Fitting a nanobody to a DUF3783 protein

A glutamate projects from a helix of the target, a DUF3783 domain-containing protein from Eubacteriales, and two loops of the starting nanobody meet on it. The structures and outcomes here are informed guesses from a prediction model; none is measured.

Target: MSVKPTILIYNFTDRKRKNKIQAFCGMHGIRVKMVAKEDYGRAIRTLFEASLEVPDGDCKQEVLESFDDEMLVMCQLGRQMDLLLNYLRKERVHIPLKAVLTPVNQEWDSVRLYHEIKSEHEQMTGQPLKK

Starting nanobody: EVQLQASGGGLVQAGGSLRLSCAASRSLLRTYESGWYRQAPGKQRELVASIRSPGNTDYPDSVKGRFAISRDNAENTVYLQMNSLKPEDTAVYYCNTIGISLSSFWGQGTQVTVSS

Predicted starting complex, target first:
């Protein structure tokens, strides 16, 4: 297998909630990567495929937009996705913006993904995302 | 808004075939998973077929080898081919899609009745 199960996390500042996520992932062999705002312009594929080396200038772009909401992206988790989701529910770690990475959306940048899943959340609830 | 329209149900004799269709109002390329579920009177709704990006399918043992799910992205339609139907396959069949944020969108059901 060329890609390890990975979650990308954005803007998690609460140490207790982040530690719960990291503990579960460590137990289950899931890599956790915090995505910095300067990387928001990169294709998401390049953020979780550790074997991809980014040549100067190819995957780095000037970041014109950022966001501060927490977001969690599940990359190649397979059967472990349900285990993680159940764990977050039981531990009451509420993360309204979650996404599954697919062959299509892995080519998007983080800003596009954020807007797509925020829109999907609002369609489901009829309400804007609450902070 | 996502709208799903399921069709193709009906009455069929045991051993027969039906094909169900589920037309989506937005691109299936933005979905993670599509599925067919069924619910018989007095029973819980159960999964009978799923297809997830990029094309992996899954079936419970009760229908494996008899049912086949497929997806046509150009027509934004998910299909369920049901062969070798049995009276125990009688149920209301529902399609759904699951977006990349794991939000579920459901269509109206279509009745399948298999006579012995």

Numbering is sequential along each chain, not by an antibody scheme. The glutamate is target E120, which forms a salt bridge with binder R26 in CDR1 and hydrogen bonds with binder S101 in CDR3. Binder R30 pairs with target E116, binder I100 bonds backbone to backbone with target strand residue V100, and CDR2 rests on target T102 and P103. Each design below modifies the best so far, the working design, and is compared with it. Swaps always refer to the binder.

S103N, in CDR3, is predicted to be advantageous. The serine packs against target E120 and M124. Asparagine keeps that packing and adds side-chain and backbone hydrogen bonds to E120, plausibly because its amide reaches further than a hydroxyl. Nearby, binder S101 trades its side-chain bond to E120 for one to the backbone of target K98. N103 enters the working design.

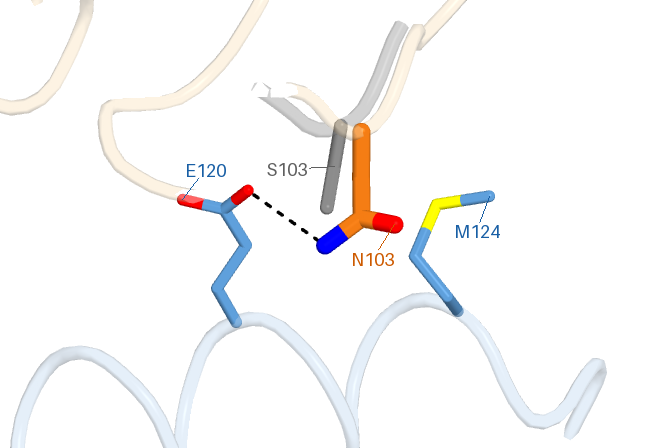
S103N beside target E120 and M124, with the old side chain gray, the new one orange and target residues blue. In every panel, a dashed line is a polar contact in that particular model; the text goes by what most predictions agree on, which may be fewer bonds.

S53R in CDR2 with S104G in CDR3 ranks far worse. Binder S53 sits against target T102, whereas arginine leaves it and only grazes V104. Glycine gives up a faint touch on target M124. Lost CDR2 packing or a floppier CDR3 could be responsible.

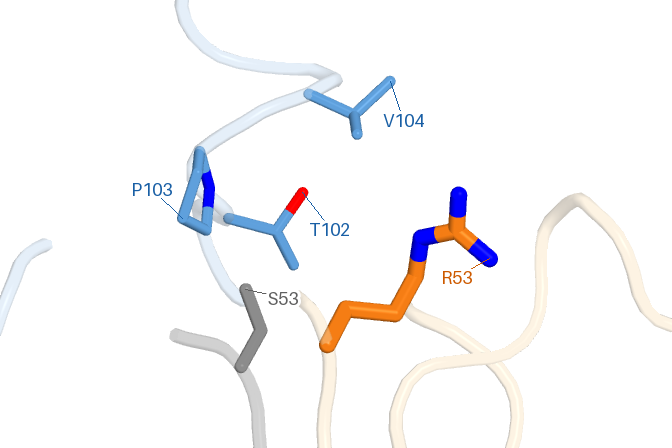
S53R with target T102, P103 and V104.

With Y32W in CDR1 and I100L in CDR3, computed binding drops sharply. Binder Y32 lies against target M81 and V100, and binder I100 makes backbone bonds to V100 and E120. The new complex cannot be placed reliably, so whether the larger ring or the shifted branching is at fault remains open.

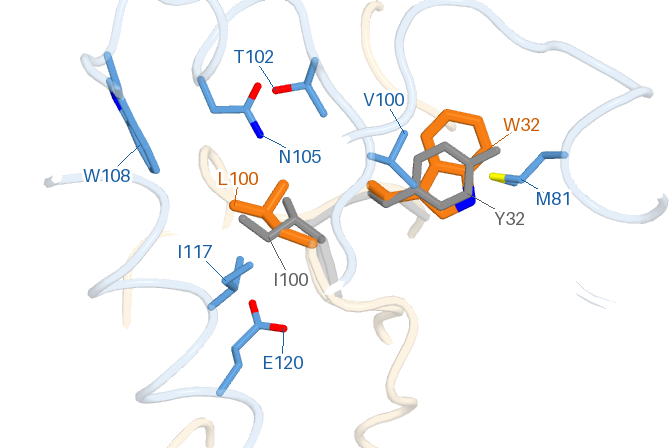
I100L and Y32W amid target M81, V100, W108 and I117.

L102R plus N103L, both in CDR3, is predicted to be very damaging. The model finds no trustworthy arrangement. In the working design, binder L102 touches target V100 and binder N103 bonds to E120. A charge on a greasy patch and the loss of the amide are both reasonable suspects.

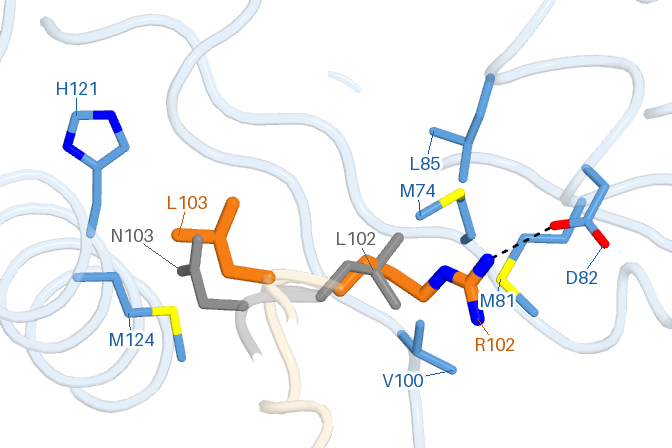
L102R and N103L near target M81, L85, V100 and M124.

S53L with F105E in CDR3 is far inferior by the score. Leucine still contacts target T102, as serine does. The phenylalanine spans target E120, Q123 and M124, but glutamate retains only M124. Replacing a broad ring with an acid near E120 seems the likelier problem, though neither swap is tested alone.

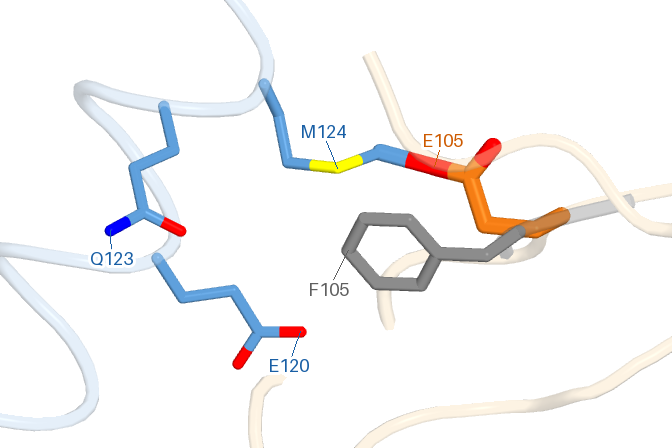
F105E against target E120, Q123 and M124.

R30F in CDR1 and P54M in CDR2 together are expected to reduce affinity. Phenylalanine packs on target W108 and E116, and methionine firms up proline's marginal contact with target P103. However, the arginine's salt bridge to E116 disappears. That pairing may be worth more than the added packing, even though binder R30 sits near the like charge of target R112.

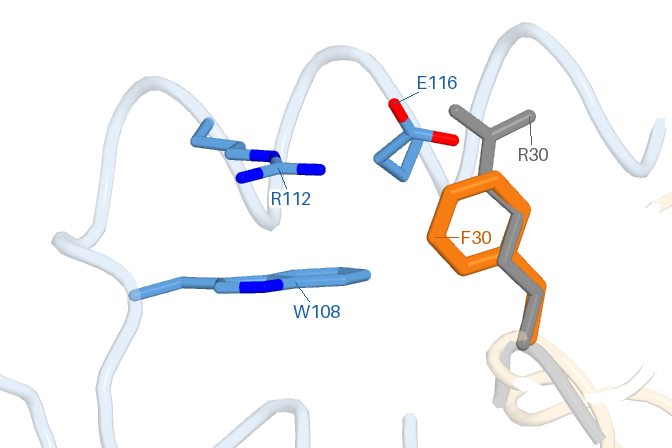
R30F among target W108, R112 and E116.

Y32K with L102F ranks worse. Lysine keeps the tyrosine's contact with target V100 but loses M81. Phenylalanine moves from the leucine's spot on V100 to target M74, M81 and L85, and its backbone bonds to E120. A ring can evidently be modelled here, but it may not make up for the missing tyrosine.

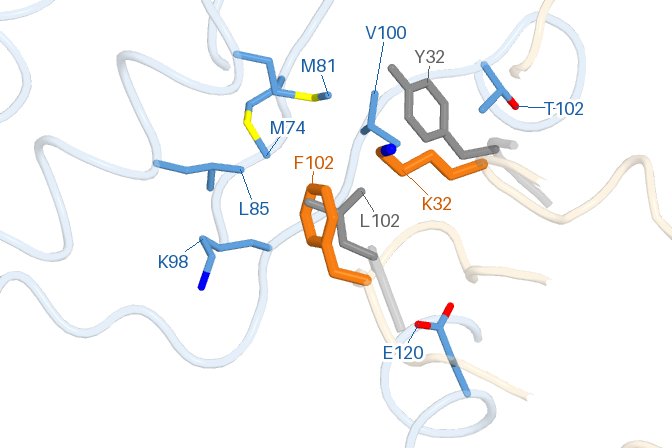
L102F and Y32K with target M74, M81, L85 and V100.

Pairing Y32W with S101E sends computed binding far down. No dependable pose emerges. Binder S101 lies against target E120 and bonds to the K98 backbone, so glutamate would probably bring both crowding and repulsion. The tryptophan, replacing the tyrosine on target M81 and V100, could also contribute.

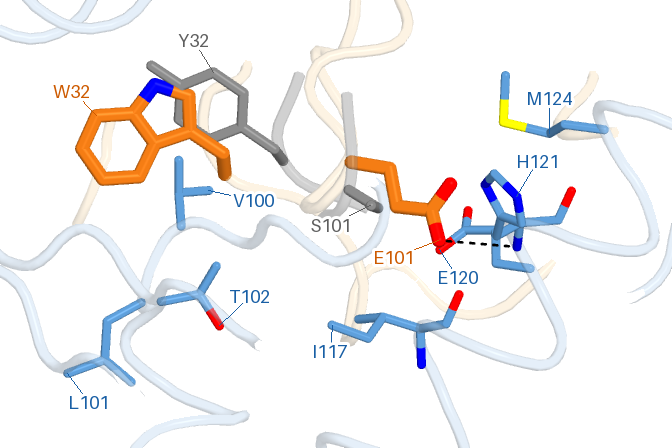
S101E and Y32W near target V100, I117, E120 and H121.

S101L with S104T is expected to reduce affinity greatly. Again the binder's placement is uncertain. Binder S104 only skims target M124, while S101 is tucked between the K98 strand and the E120 helix. That makes leucine's bulk the more natural suspect.

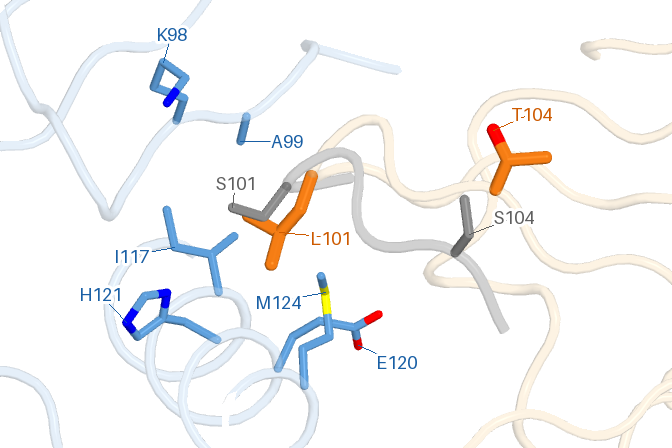
S101L and S104T with target K98, A99, I117, E120 and M124.

S101R alone is predicted to be severely damaging. Arginine packs against target I117, E120 and H121 but forms no salt bridge. The serine's bonds to K98 and E120 vanish, as does the backbone bond from binder I100 to E120. A long side chain here probably displaces the loop, however attractive its charge looks.

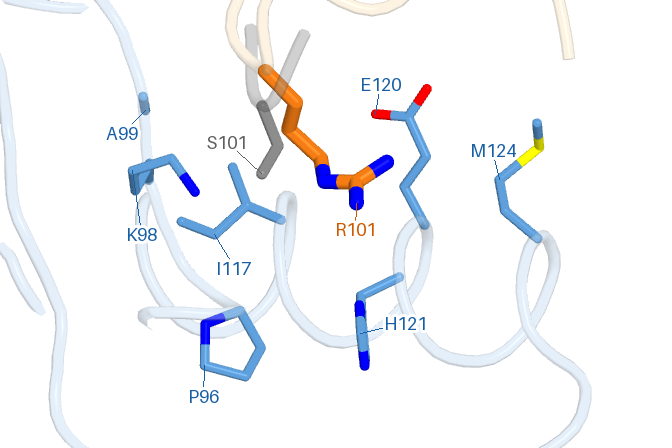
S101R among target K98, I117, E120 and H121.

I100V with L102Q ranks much worse. The complex is too uncertain for its contacts to be read. Both original residues meet target V100, the isoleucine through its backbone and the leucine by packing. Shortening one and making the other polar may weaken the loop's hold on that strand.

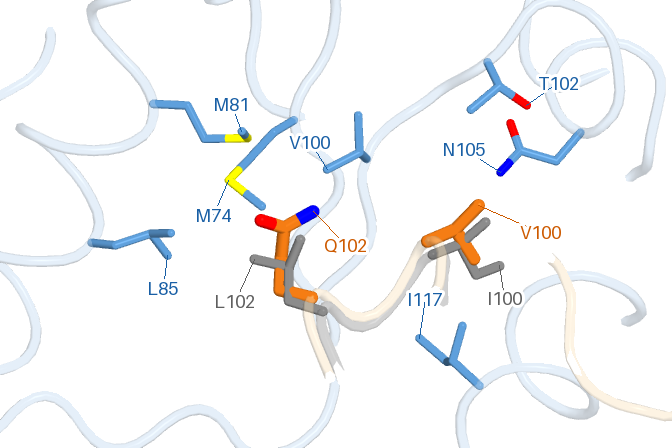
I100V and L102Q near target M81, L85, V100 and I117.

L29E in CDR1 with S101A is expected to enhance affinity. Glutamate touches target V104 just as leucine does. Alanine gives up the serine's bond to K98, but keeps the backbone bond to E120 and adds packing on target I117. Meanwhile binder I100 gains target W108, binder L102 gains L85, and binder N103 bonds to H121. A methyl group may let CDR3 seat better, although the credit cannot be divided. Both swaps join the working design.

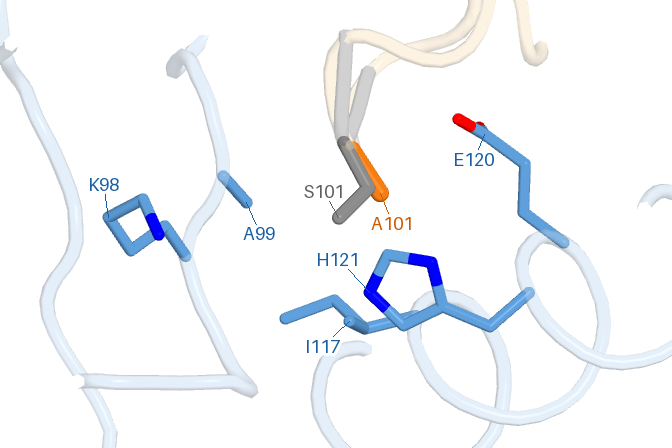
S101A with target K98, A99, I117, E120 and H121.

Computed binding goes up with L28S in CDR1 and P54D in CDR2. Position 28 has no stable target contact before or after. Aspartate rests on target P103, which the proline no longer holds steadily. Binder E29 also gains packing on target W108 and a salt bridge to R112, so the benefit may be partly indirect. Both swaps are carried forward.

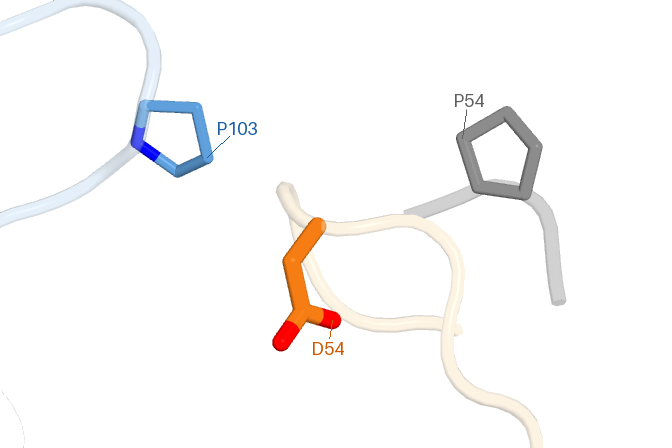
P54D beside target P103, with the old binder laid onto the new pose.

G99I with L102Y, both in CDR3, is far inferior by the score. Isoleucine presses on target E120, which glycine only brushes. Tyrosine extends from the leucine's contact with target L85 to M74, M81 and V100, and bonds to D82. Yet binder positions 100 and 102 both lose their backbone bonds to E120. The extra bulk may push the loop off that glutamate.

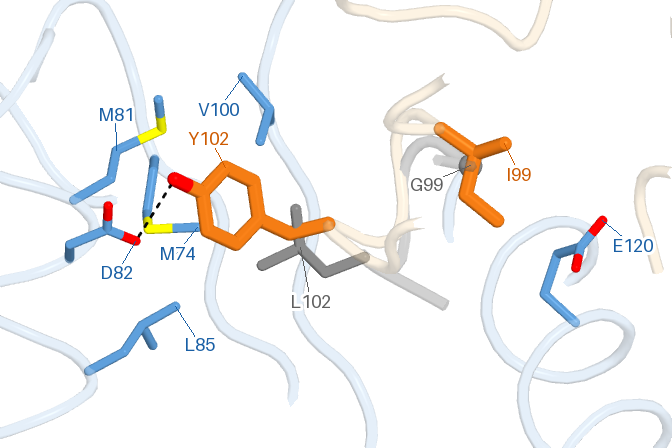
L102Y and G99I with target M74, M81, D82, L85, V100 and E120.

A101R with F105L is predicted to be highly damaging. Arginine keeps alanine's packing on target I117 and E120 and bonds to H121, but loses the backbone bond to E120. Leucine hardly reaches target M124, where phenylalanine also covers E120 and Q123. This agrees with the earlier arginine result, though losing the ring may add to the cost.

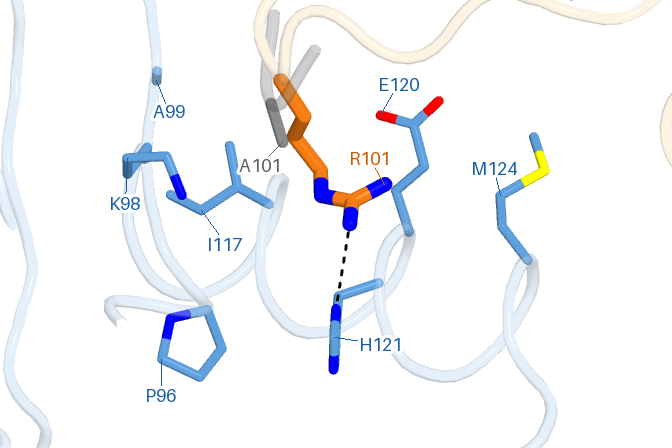
A101R among target I117, E120, H121 and M124.

The best design overall carries L28S, L29E, P54D, S101A and S103N. It ranks far better than the start, and its interface is predicted with confidence.

Final nanobody: EVQLQASGGGLVQAGGSLRLSCAASRSSERTYESGWYRQAPGKQRELVASIRSDGNTDYPDSVKGRFAISRDNAENTVYLQMNSLKPEDTAVYYCNTIGIALNSFWGQGTQVTVSS

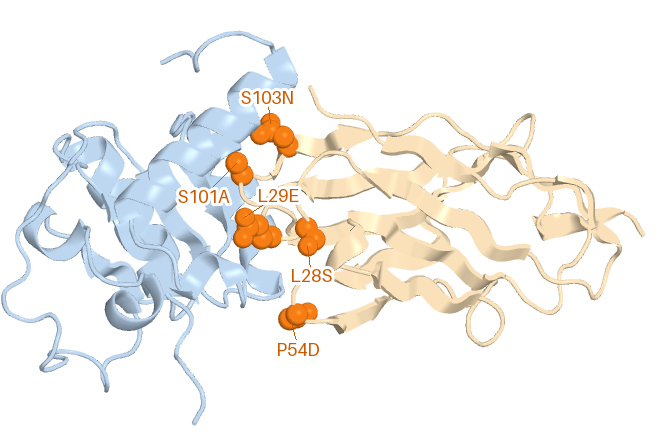
The final complex, target in pale blue and binder in pale orange, with side chains that differ from the start as orange spheres.

The predictions favor a binder organized around target E120, with backbone hydrogen bonds from CDR3 positions 100 to 103 and a salt bridge from R26. Binder position 101 should stay small, and position 103 benefits from an amide, which in the final model bonds to target E120 and H121. These two positions have the clearest support, since each is varied alone.

The remaining preferences come from paired swaps and are less certain. They favor keeping binder I100 against target V100 and W108, L102 on target L85, and the rings of Y32 and F105 over target M81 and M124 respectively. In CDR1, binder E29 and R30 complement target R112 and E116, while the short CDR2 residues S53 and D54 rest on target T102 and P103. The models argue against bulk at binder position 101, charged or polar replacements for the hydrophobic contacts at 102 and 105, and extra packing bought at the cost of the backbone bonds to target E120.